User: Which surface of the target does this minibinder cover? The target is a bacterial ArsC family transcriptional regulator.

Target sequence: MKLYHYPKCSTCKQAIKFLRERGADAQLINIVEQTPSAQELEQMLAIYNGNIKKLFNTSGIQYRELAIKDRLPALSTQQAIELLVNNGMLIKRPFLLLGGNSQVKGAVGFKPEEWSELLV

Starting binder sequence: NKELEEKKDDAKYDLMQDFVYKIFDKLVEIDPEKKKEYREQLDNASFDDENPLPGVLKIAENAGEHAEEMIKYVIKEYYKFMEKIREEYKKLDQ

In silico complex, binder last:
């Protein structure tokens, strides 16, 4: 399983602690140094039923400064994914992917109850 | 109902973004040399599904000689933010 995180994010630290306490072995990737791939973003988008806004860090300073709220309705899905690939601070974190090629599971944002169900 | 919960989440995140950005603007007004630091600190304190107040208060407490002014400002703006949420939720529940 892969966890894209930002080291200074307290929610990401909570998620890492949660995984360690349950013996889950996750590859930790700094989301600013290496963003999720376009394929991984498409997989997460499918988990959220095509709701691309769910993948954005909507409360972030960069989200506002880049006017993403106003731009997003005019972007294609492909354009929005390209924007996320190129701007790791815009991606909602922690970003968790697990499962095999045919049964990808995951979540963005740390919710202990939801993540407990993912690890079963 | 799922559609109602999504509308409430959208309103909450919009209002939270406005709140966090007001705090950012105030910090930069008082101490413009630390604009980059404040942006990073507030991005780390802004949580999509969490209460932003503890993280934002910690940043205000560390504003040096401006700490008391910033704490008062944060508390004032937080109460306004919470009231706006209550008003928007009340409208959506109708």
């Amino acid at each position: 399983m892969k966890l894209y995180h930002y080291p200074k994010c307290s929610t990401c630290k909570q998620a890492i602690k949660f995984l360690r306490e349950r013996g889950a072995d996750a590859q930790l990737i700094n989301i600013v140094e290496q963003t999720p791939s376009a394929q991984e973003l498409e997989q997460m988008l499918a988990i959220y039923n095509g709701n691309i806004k769910k993948l954005f860090n909507t409360s972030g300073i960069q989200y506002r400064e880049l006017a993403i709220k106003d731009r997003l309705p005019a972007l294609s899905t492909q354009q929005a994914i390209e924007l996320l690939v190129n701007n790791g601070m815009l991606i909602k974190r922690p970003f968790l992917l697990l499962g095999g090629n045919s049964q990808v599971k995951g979540a963005v944002g740390f919710k202990p109850e939801e993540w407990s169900e993912l690890l079963v | 109902n799922k559609e109602l919960e999504e509308k409430k989440d959208d309103a909450k995140y919009d209002l939270m973004q406005d709140f966090v950005y007001k705090i950012f603007d105030k910090l930069v007004e008082i101490d413009p040399e630390k604009k980059k630091e404040y942006r990073e600190q507030l991005d780390n304190a802004s949580f999509d599904d969490e209460n932003p107040l503890p993280g934002v208060l910690k940043i205000a407490e560390n504003a040096g000689e401006h700490a008391e002014e910033m704490i008062k400002y944060v508390i004032k703006e937080y109460y306004k933010f919470m009231e706006k949420i209550r008003e928007e939720y009340k409208k959506l529940d109708q």

Reply: It covers a patch of helices and loops, including the target's stretch from Thr58 to Glu65 and its basic residues Lys69, Lys92 and Lys111. The binder's first two helices and the loop after them face this patch. All structures and outcomes here are model predictions, untested by experiment.

User: The first candidate combines Phe24Tyr and Arg39Ile. Both original residues rest on the target's Ile61, and Arg39 forms a salt bridge with its Glu65. Do the swaps reduce predicted affinity?

Reply: Yes, it seems to decrease, and no reliable pose emerges. Losing the salt bridge may contribute, but the two swaps cannot be judged separately here.

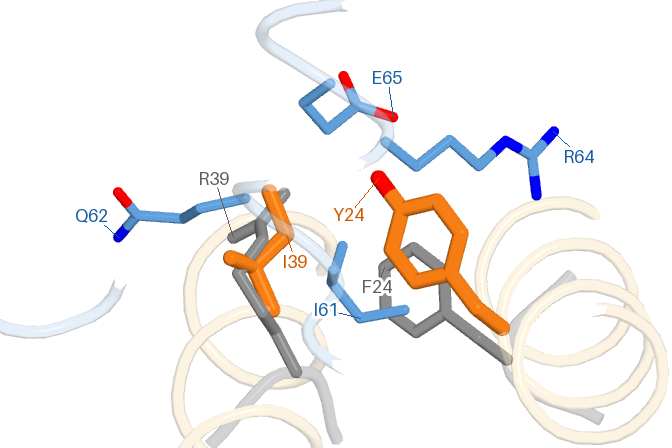
Arg39Ile and Phe24Tyr near the target's Ile61, Gln62, Arg64 and Glu65, with old side chains gray, new ones orange and target residues blue. These views use one predicted model apiece and draw its polar contacts as dashes; some don't hold up in repeat predictions, and the text doesn't count them.

User: The binder's Tyr13, in helix 1, grazes the target's Thr58 and Lys92, while Tyr79, in helix 4, has no lasting contact. Can a Tyr13Ile and Tyr79Glu candidate out-bind the starting design?

Reply: No, the prediction is roughly a tie. Ile13 settles against Thr58, Glu79 stays clear of the target, and the binder's Gln17 reaches the target's Tyr63. These contacts apparently add little, and neither swap is kept.

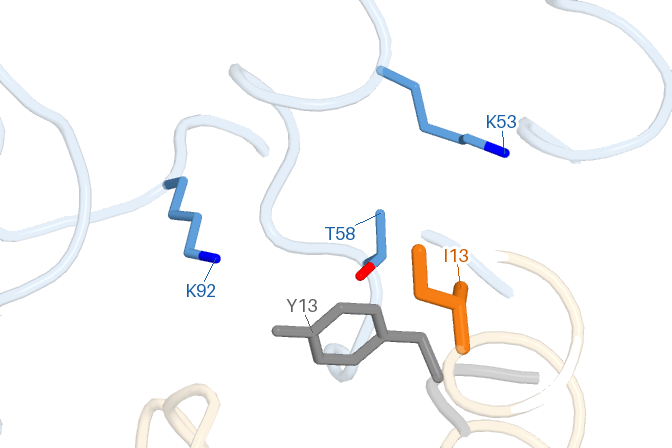
Tyr13Ile beside the target's Lys53, Thr58 and Lys92.

User: Leu42, in the binder's helix 2, leans on the target's Ile61. Following Leu42Lys, how does binding compare?

Reply: It is predicted to be worse, with no dependable placement of the binder. A charged lysine is probably a poor neighbor for the nonpolar isoleucine.

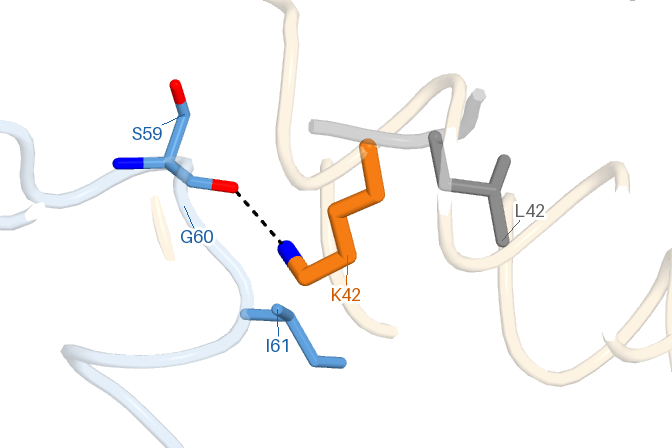
Leu42Lys beside the target's Ser59, Gly60 and Ile61.

User: Tyr21, in the binder's helix 1, lies against the target's Ile61, Arg64 and Glu65. Would Tyr21Phe likely compromise the hold?

Reply: Unlikely; the modelled hold tightens, so this becomes the working design. The pose shifts, and Phe21 covers the target's Ser59, Gly60, Ile61 and Arg64. The binder's Tyr13 now meets the target's Lys53 and hydrogen-bonds to its Lys54. The salt bridges from binder Asp14 to target Lys69 and from binder Asp18 to target Arg64 are lost. Without a hydroxyl to accommodate, the ring can probably sit closer to the target's backbone.

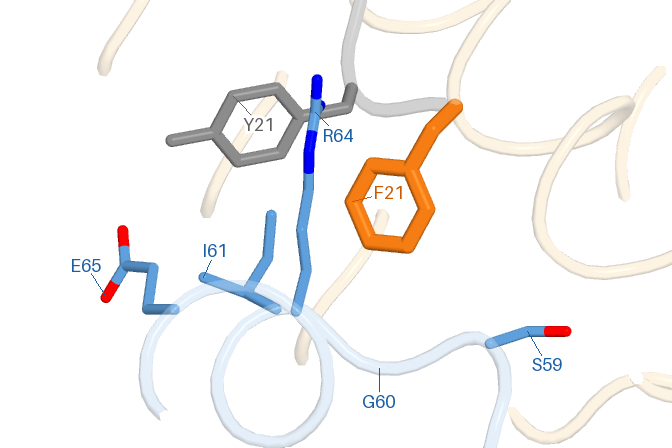
Tyr21Phe among the target's Ser59, Gly60, Ile61, Arg64 and Glu65.

User: The binder's Asn44, in helix 2, touches the target's Lys8, and Asp49, in the following loop, brushes its Lys54 and Lys111. If the working design acquires Asn44Glu and Asp49Trp, which way would binding move?

Reply: Sharply downward, most likely, and the pose becomes uncertain. Trading an acid for a bulky ring near lysines could be costly, though Asn44Glu may share the blame.

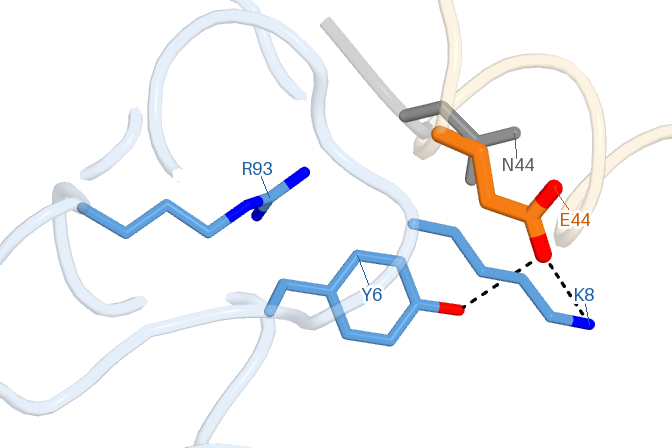
Asn44Glu near the target's Tyr6, Lys8 and Arg93.

User: Glu50, in the same binder loop, only skims the target's Lys111. Does Glu50Ser reduce affinity?

Reply: Yes, predicted affinity falls steeply, leaving no trustworthy pose. So light a contact does not explain the drop, although the negative charge may attract this basic surface from a distance.

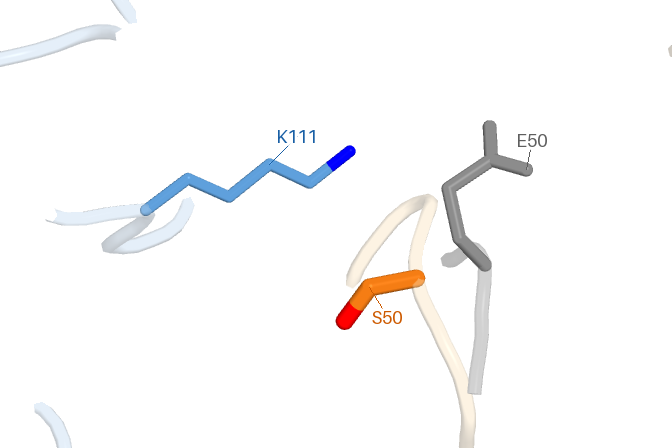
Glu50Ser near the target's Lys111, with the variant overlaid on the earlier design's pose.

User: Asp14, in the binder's helix 1, now forms a salt bridge with the target's Lys53 and touches its Lys69. Can Asp14Tyr out-bind the working design?

Reply: No, it falls far short in the predictions and finds no convincing pose. A carboxylate suits a spot between lysines, and tyrosine probably adds awkward bulk while removing that attraction.

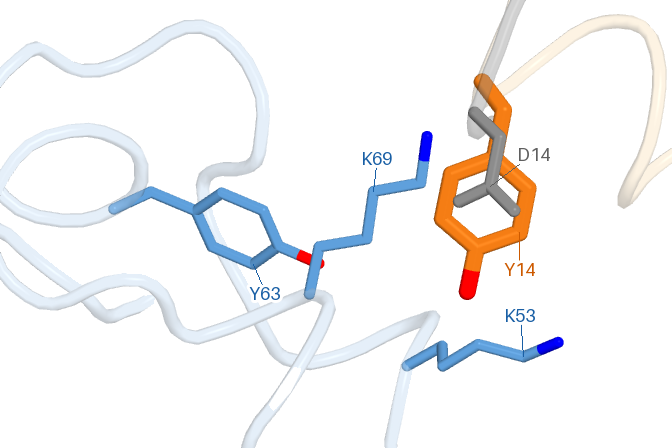
Asp14Tyr near the target's Lys53, Tyr63 and Lys69.

User: The binder's Asp10, in helix 1, also pairs with the target's Lys53. Its loop residue Phe47 rests on the target's Ser59 and makes a backbone hydrogen bond to Lys92. Following Asp10Glu and Phe47Leu, how does binding compare?

Reply: It is expected to be worse, and the binder's position is unresolved. The longer acid might fit poorly, or leucine might fail to fill the ring's space; this candidate cannot distinguish the two.

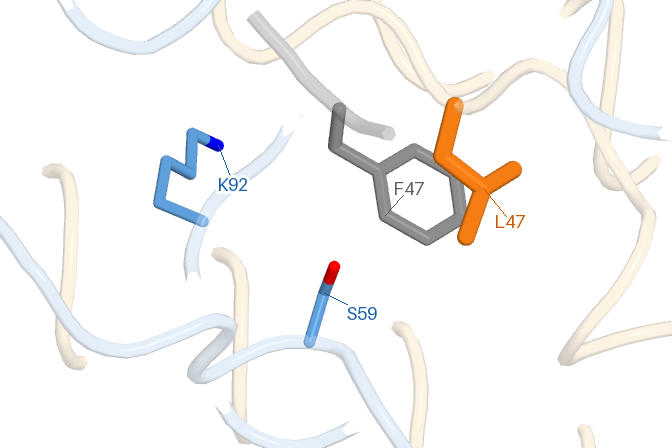
Phe47Leu beside the target's Ser59 and Lys92.

User: In the binder's helix 1, Asp9 grazes the target's Asn51 and Lys54, and Phe24 now just reaches its Arg64. Would Asp9Leu with Phe24Tyr likely compromise the hold?

Reply: Unlikely; the computed hold tightens, and both swaps join the working design. Tyr24 lies against the target's Ile61, Leu9 only brushes its Asn51, and the binder's Asp10 now nestles against its Lys53. Better coverage of Ile61 may help, but neither swap can take sole credit. Phe24Tyr also appeared in the first candidate, so its partner swap or the shifted pose probably matters.

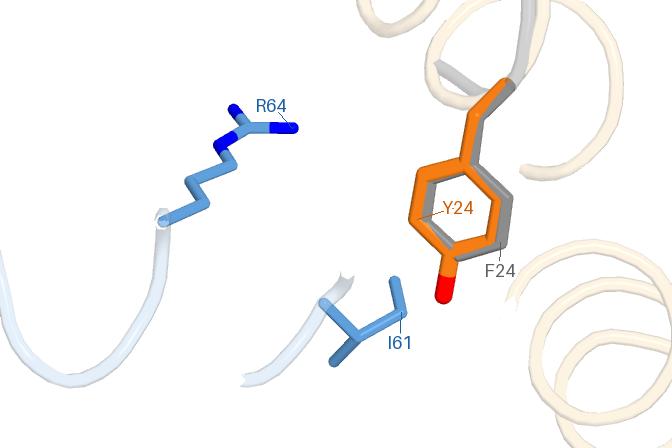
Phe24Tyr beside the target's Ile61 and Arg64.

User: Glu6, early in the binder's helix 1, lightly touches the target's Asn49, and Phe47 still meets its Ser59 and Lys92. With Glu6Thr and Phe47Tyr, which way would binding move?

Reply: Far downward, most likely. Tyr47 keeps the old contacts, and Thr6 skims the target's Asn51. However, the binder's Asp10 loses its salt bridge and packing with the target's Lys53, and Phe21 leaves the target's Gly60. Helix 1 seems to sit less snugly, though either swap could be responsible.

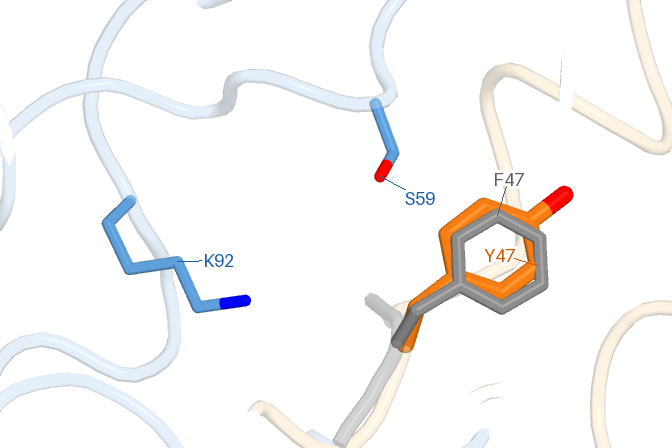
Phe47Tyr beside the target's Ser59 and Lys92.

User: Take Glu6Asn with Asp10Asn. Glu6 has only that faint contact with the target's Asn49, while Asp10 lies against its Lys53 in a salt bridge. Do these swaps reduce affinity?

Reply: No, predicted affinity increases, and both are carried forward. Each new asparagine hydrogen-bonds to the target's Asn51, and Asn10 still rests on Lys53. The binder's Tyr13 gains contact with the target's Thr58, while its Val20 leaves the target's Ser59. Amides can both donate and accept hydrogen bonds, which may make them good enough partners for Asn51 to offset the lost salt bridge.

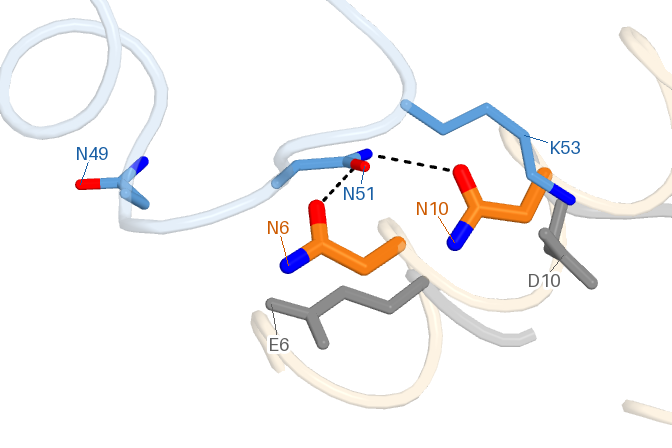
Asp10Asn and Glu6Asn near the target's Asn49, Asn51 and Lys53.

User: The binder's Asp49 now makes salt bridges with the target's Lys54 and Lys92. Can Asp49Trp alone out-bind the working design?

Reply: No, it is predicted to fall well short. Trp49 leans on Lys92, but the salt bridges vanish and the binder's Tyr13 slips off the target's Thr58. A new hydrogen bond from the binder's Ser46 to Lys92 apparently cannot compensate. These lysines seem to favor an acid, which fits the earlier candidate containing this swap.

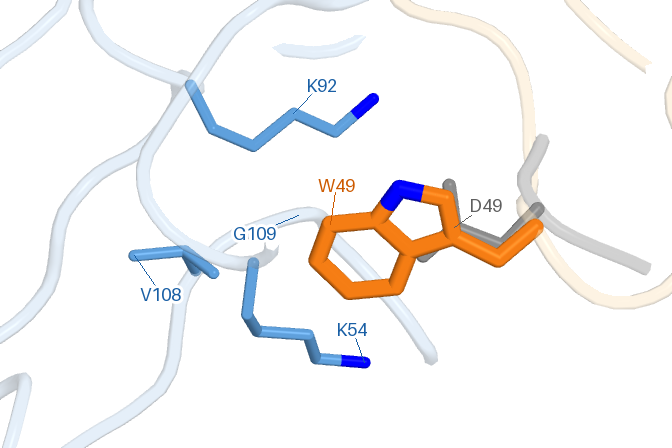
Asp49Trp near the target's Lys54, Lys92, Val108 and Gly109.

User: The binder's Phe21 spans the target's Ser59, Gly60, Ile61 and Arg64. Following Phe21Glu, how does binding compare?

Reply: It is much worse in the predictions. Glu21 retains only the Arg64 contact. Again the binder's Tyr13 leaves the target's Thr58 and its Ser46 bonds to the target's Lys92. Despite the nearby arginine, this spot probably calls for a broad nonpolar face.

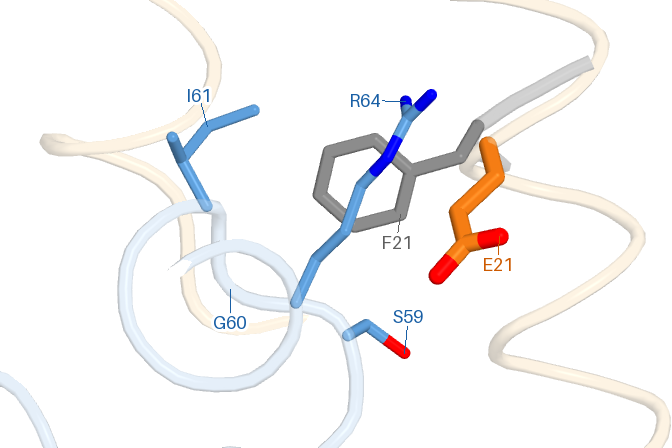
Phe21Glu beside the target's Ser59, Gly60, Ile61 and Arg64.

User: The binder's Tyr13 lies against the target's Lys53, Lys54 and Thr58. Would Tyr13Asn likely compromise the hold?

Reply: Yes, the modelled hold weakens greatly. Asn13 hardly reaches Thr58, the binder's Asn6 loses its hydrogen bond to the target's Asn51, and Phe21 comes off the target's Gly60. A short polar side chain probably leaves the lysines' hydrocarbon stems uncovered.

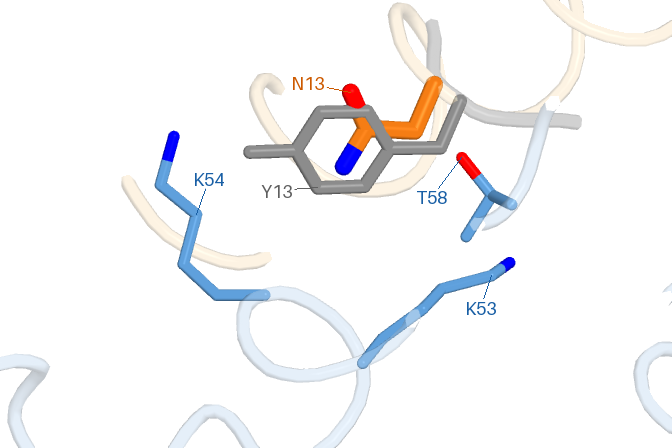
Tyr13Asn near the target's Lys53, Lys54 and Thr58.

User: If that same Tyr13, with those same neighbors, undergoes Tyr13Leu, which way would binding move?

Reply: Strongly upward, most likely, making this the working design. Leu13 sits against the target's Lys53, while the binder's Leu9 meets the target's Lys54 and its Gln17 meets the target's Thr58. The binder's Asn6 moves its hydrogen bond from the target's Asn51 to the backbone of its Asn49. Leucine may preserve nonpolar contact while letting the helix settle closer. Isoleucine only tied, but it branches differently and came with another swap, before the pose shifted.

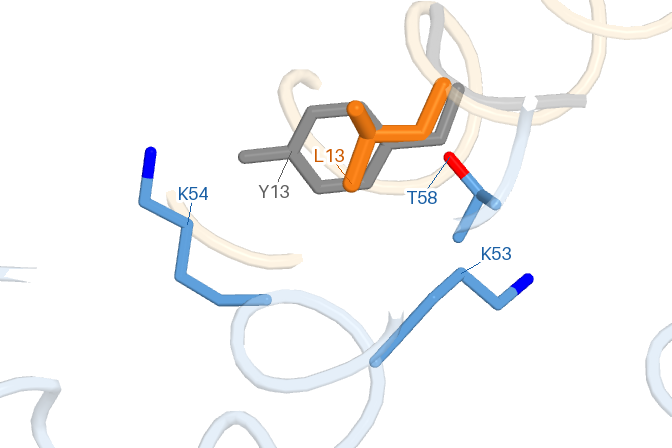
Tyr13Leu near the target's Lys53, Lys54 and Thr58.

User: The binder's Phe47 still rests on the target's Ser59, with its backbone bonded to Lys92. Does Phe47Tyr alone reduce affinity?

Reply: Yes, computed affinity seems to decrease, so Phe47 stays. Tyr47 keeps both contacts, but hydrogen bonds are lost from binder Asn6 to target Asn49 and from binder Ser46 to target Lys92. The hydroxyl may nudge the binder out of position, though the ring's own contacts do not show why.

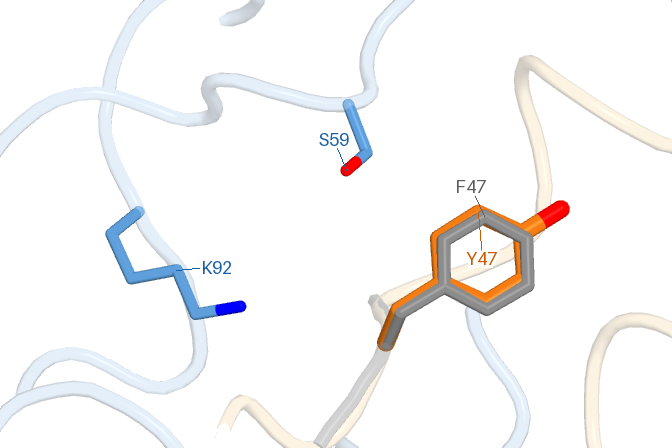
Phe47Tyr next to the target's Ser59 and Lys92.

User: Which design is best overall?

Reply: The one carrying Glu6Asn, Asp9Leu, Asp10Asn, Tyr13Leu, Tyr21Phe and Phe24Tyr. It is predicted to bind far better than the starting design, with a confidently modelled interface.

Final binder sequence: NKELENKKLNAKLDLMQDFVFKIYDKLVEIDPEKKKEYREQLDNASFDDENPLPGVLKIAENAGEHAEEMIKYVIKEYYKFMEKIREEYKKLDQ

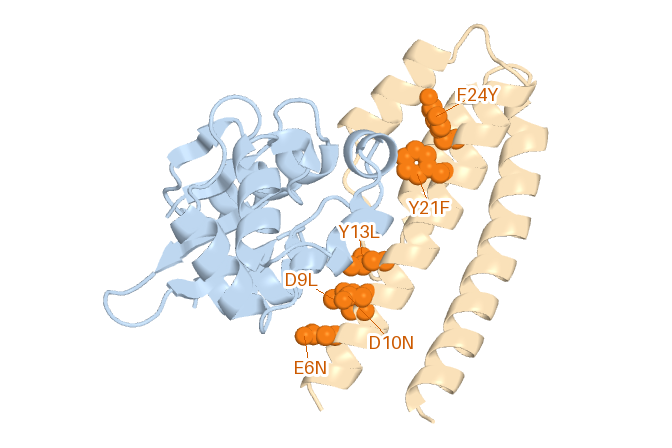
The whole final complex, with the target pale blue, the binder pale orange and side chains that differ from the start as orange spheres.

User: What does this target want from a binder?

Reply: The predictions favor a nonpolar center over the target's Ser59, Gly60 and Ile61, supplied by the binder's Phe21, Leu42 and Phe47, with Tyr24 alongside. They also favor leucine at binder position 13, against the target's Lys53.

Around that center, they favor acids at binder positions 14, 49 and 50, facing the target's Lys53, Lys54 and Lys111. Asparagines at binder positions 6 and 10 suit the target's Asn49 and Asn51, and the binder's Leu9 and Arg39 meet the target's Lys54 and Glu65, although these positions were only changed in paired swaps.

The predictions argue against charges at binder positions 21 and 42, hydroxyls on the rings at 21 and 47, a small polar residue at 13, and replacing the acids at 14, 49 or 50 with the neutral side chains tried here.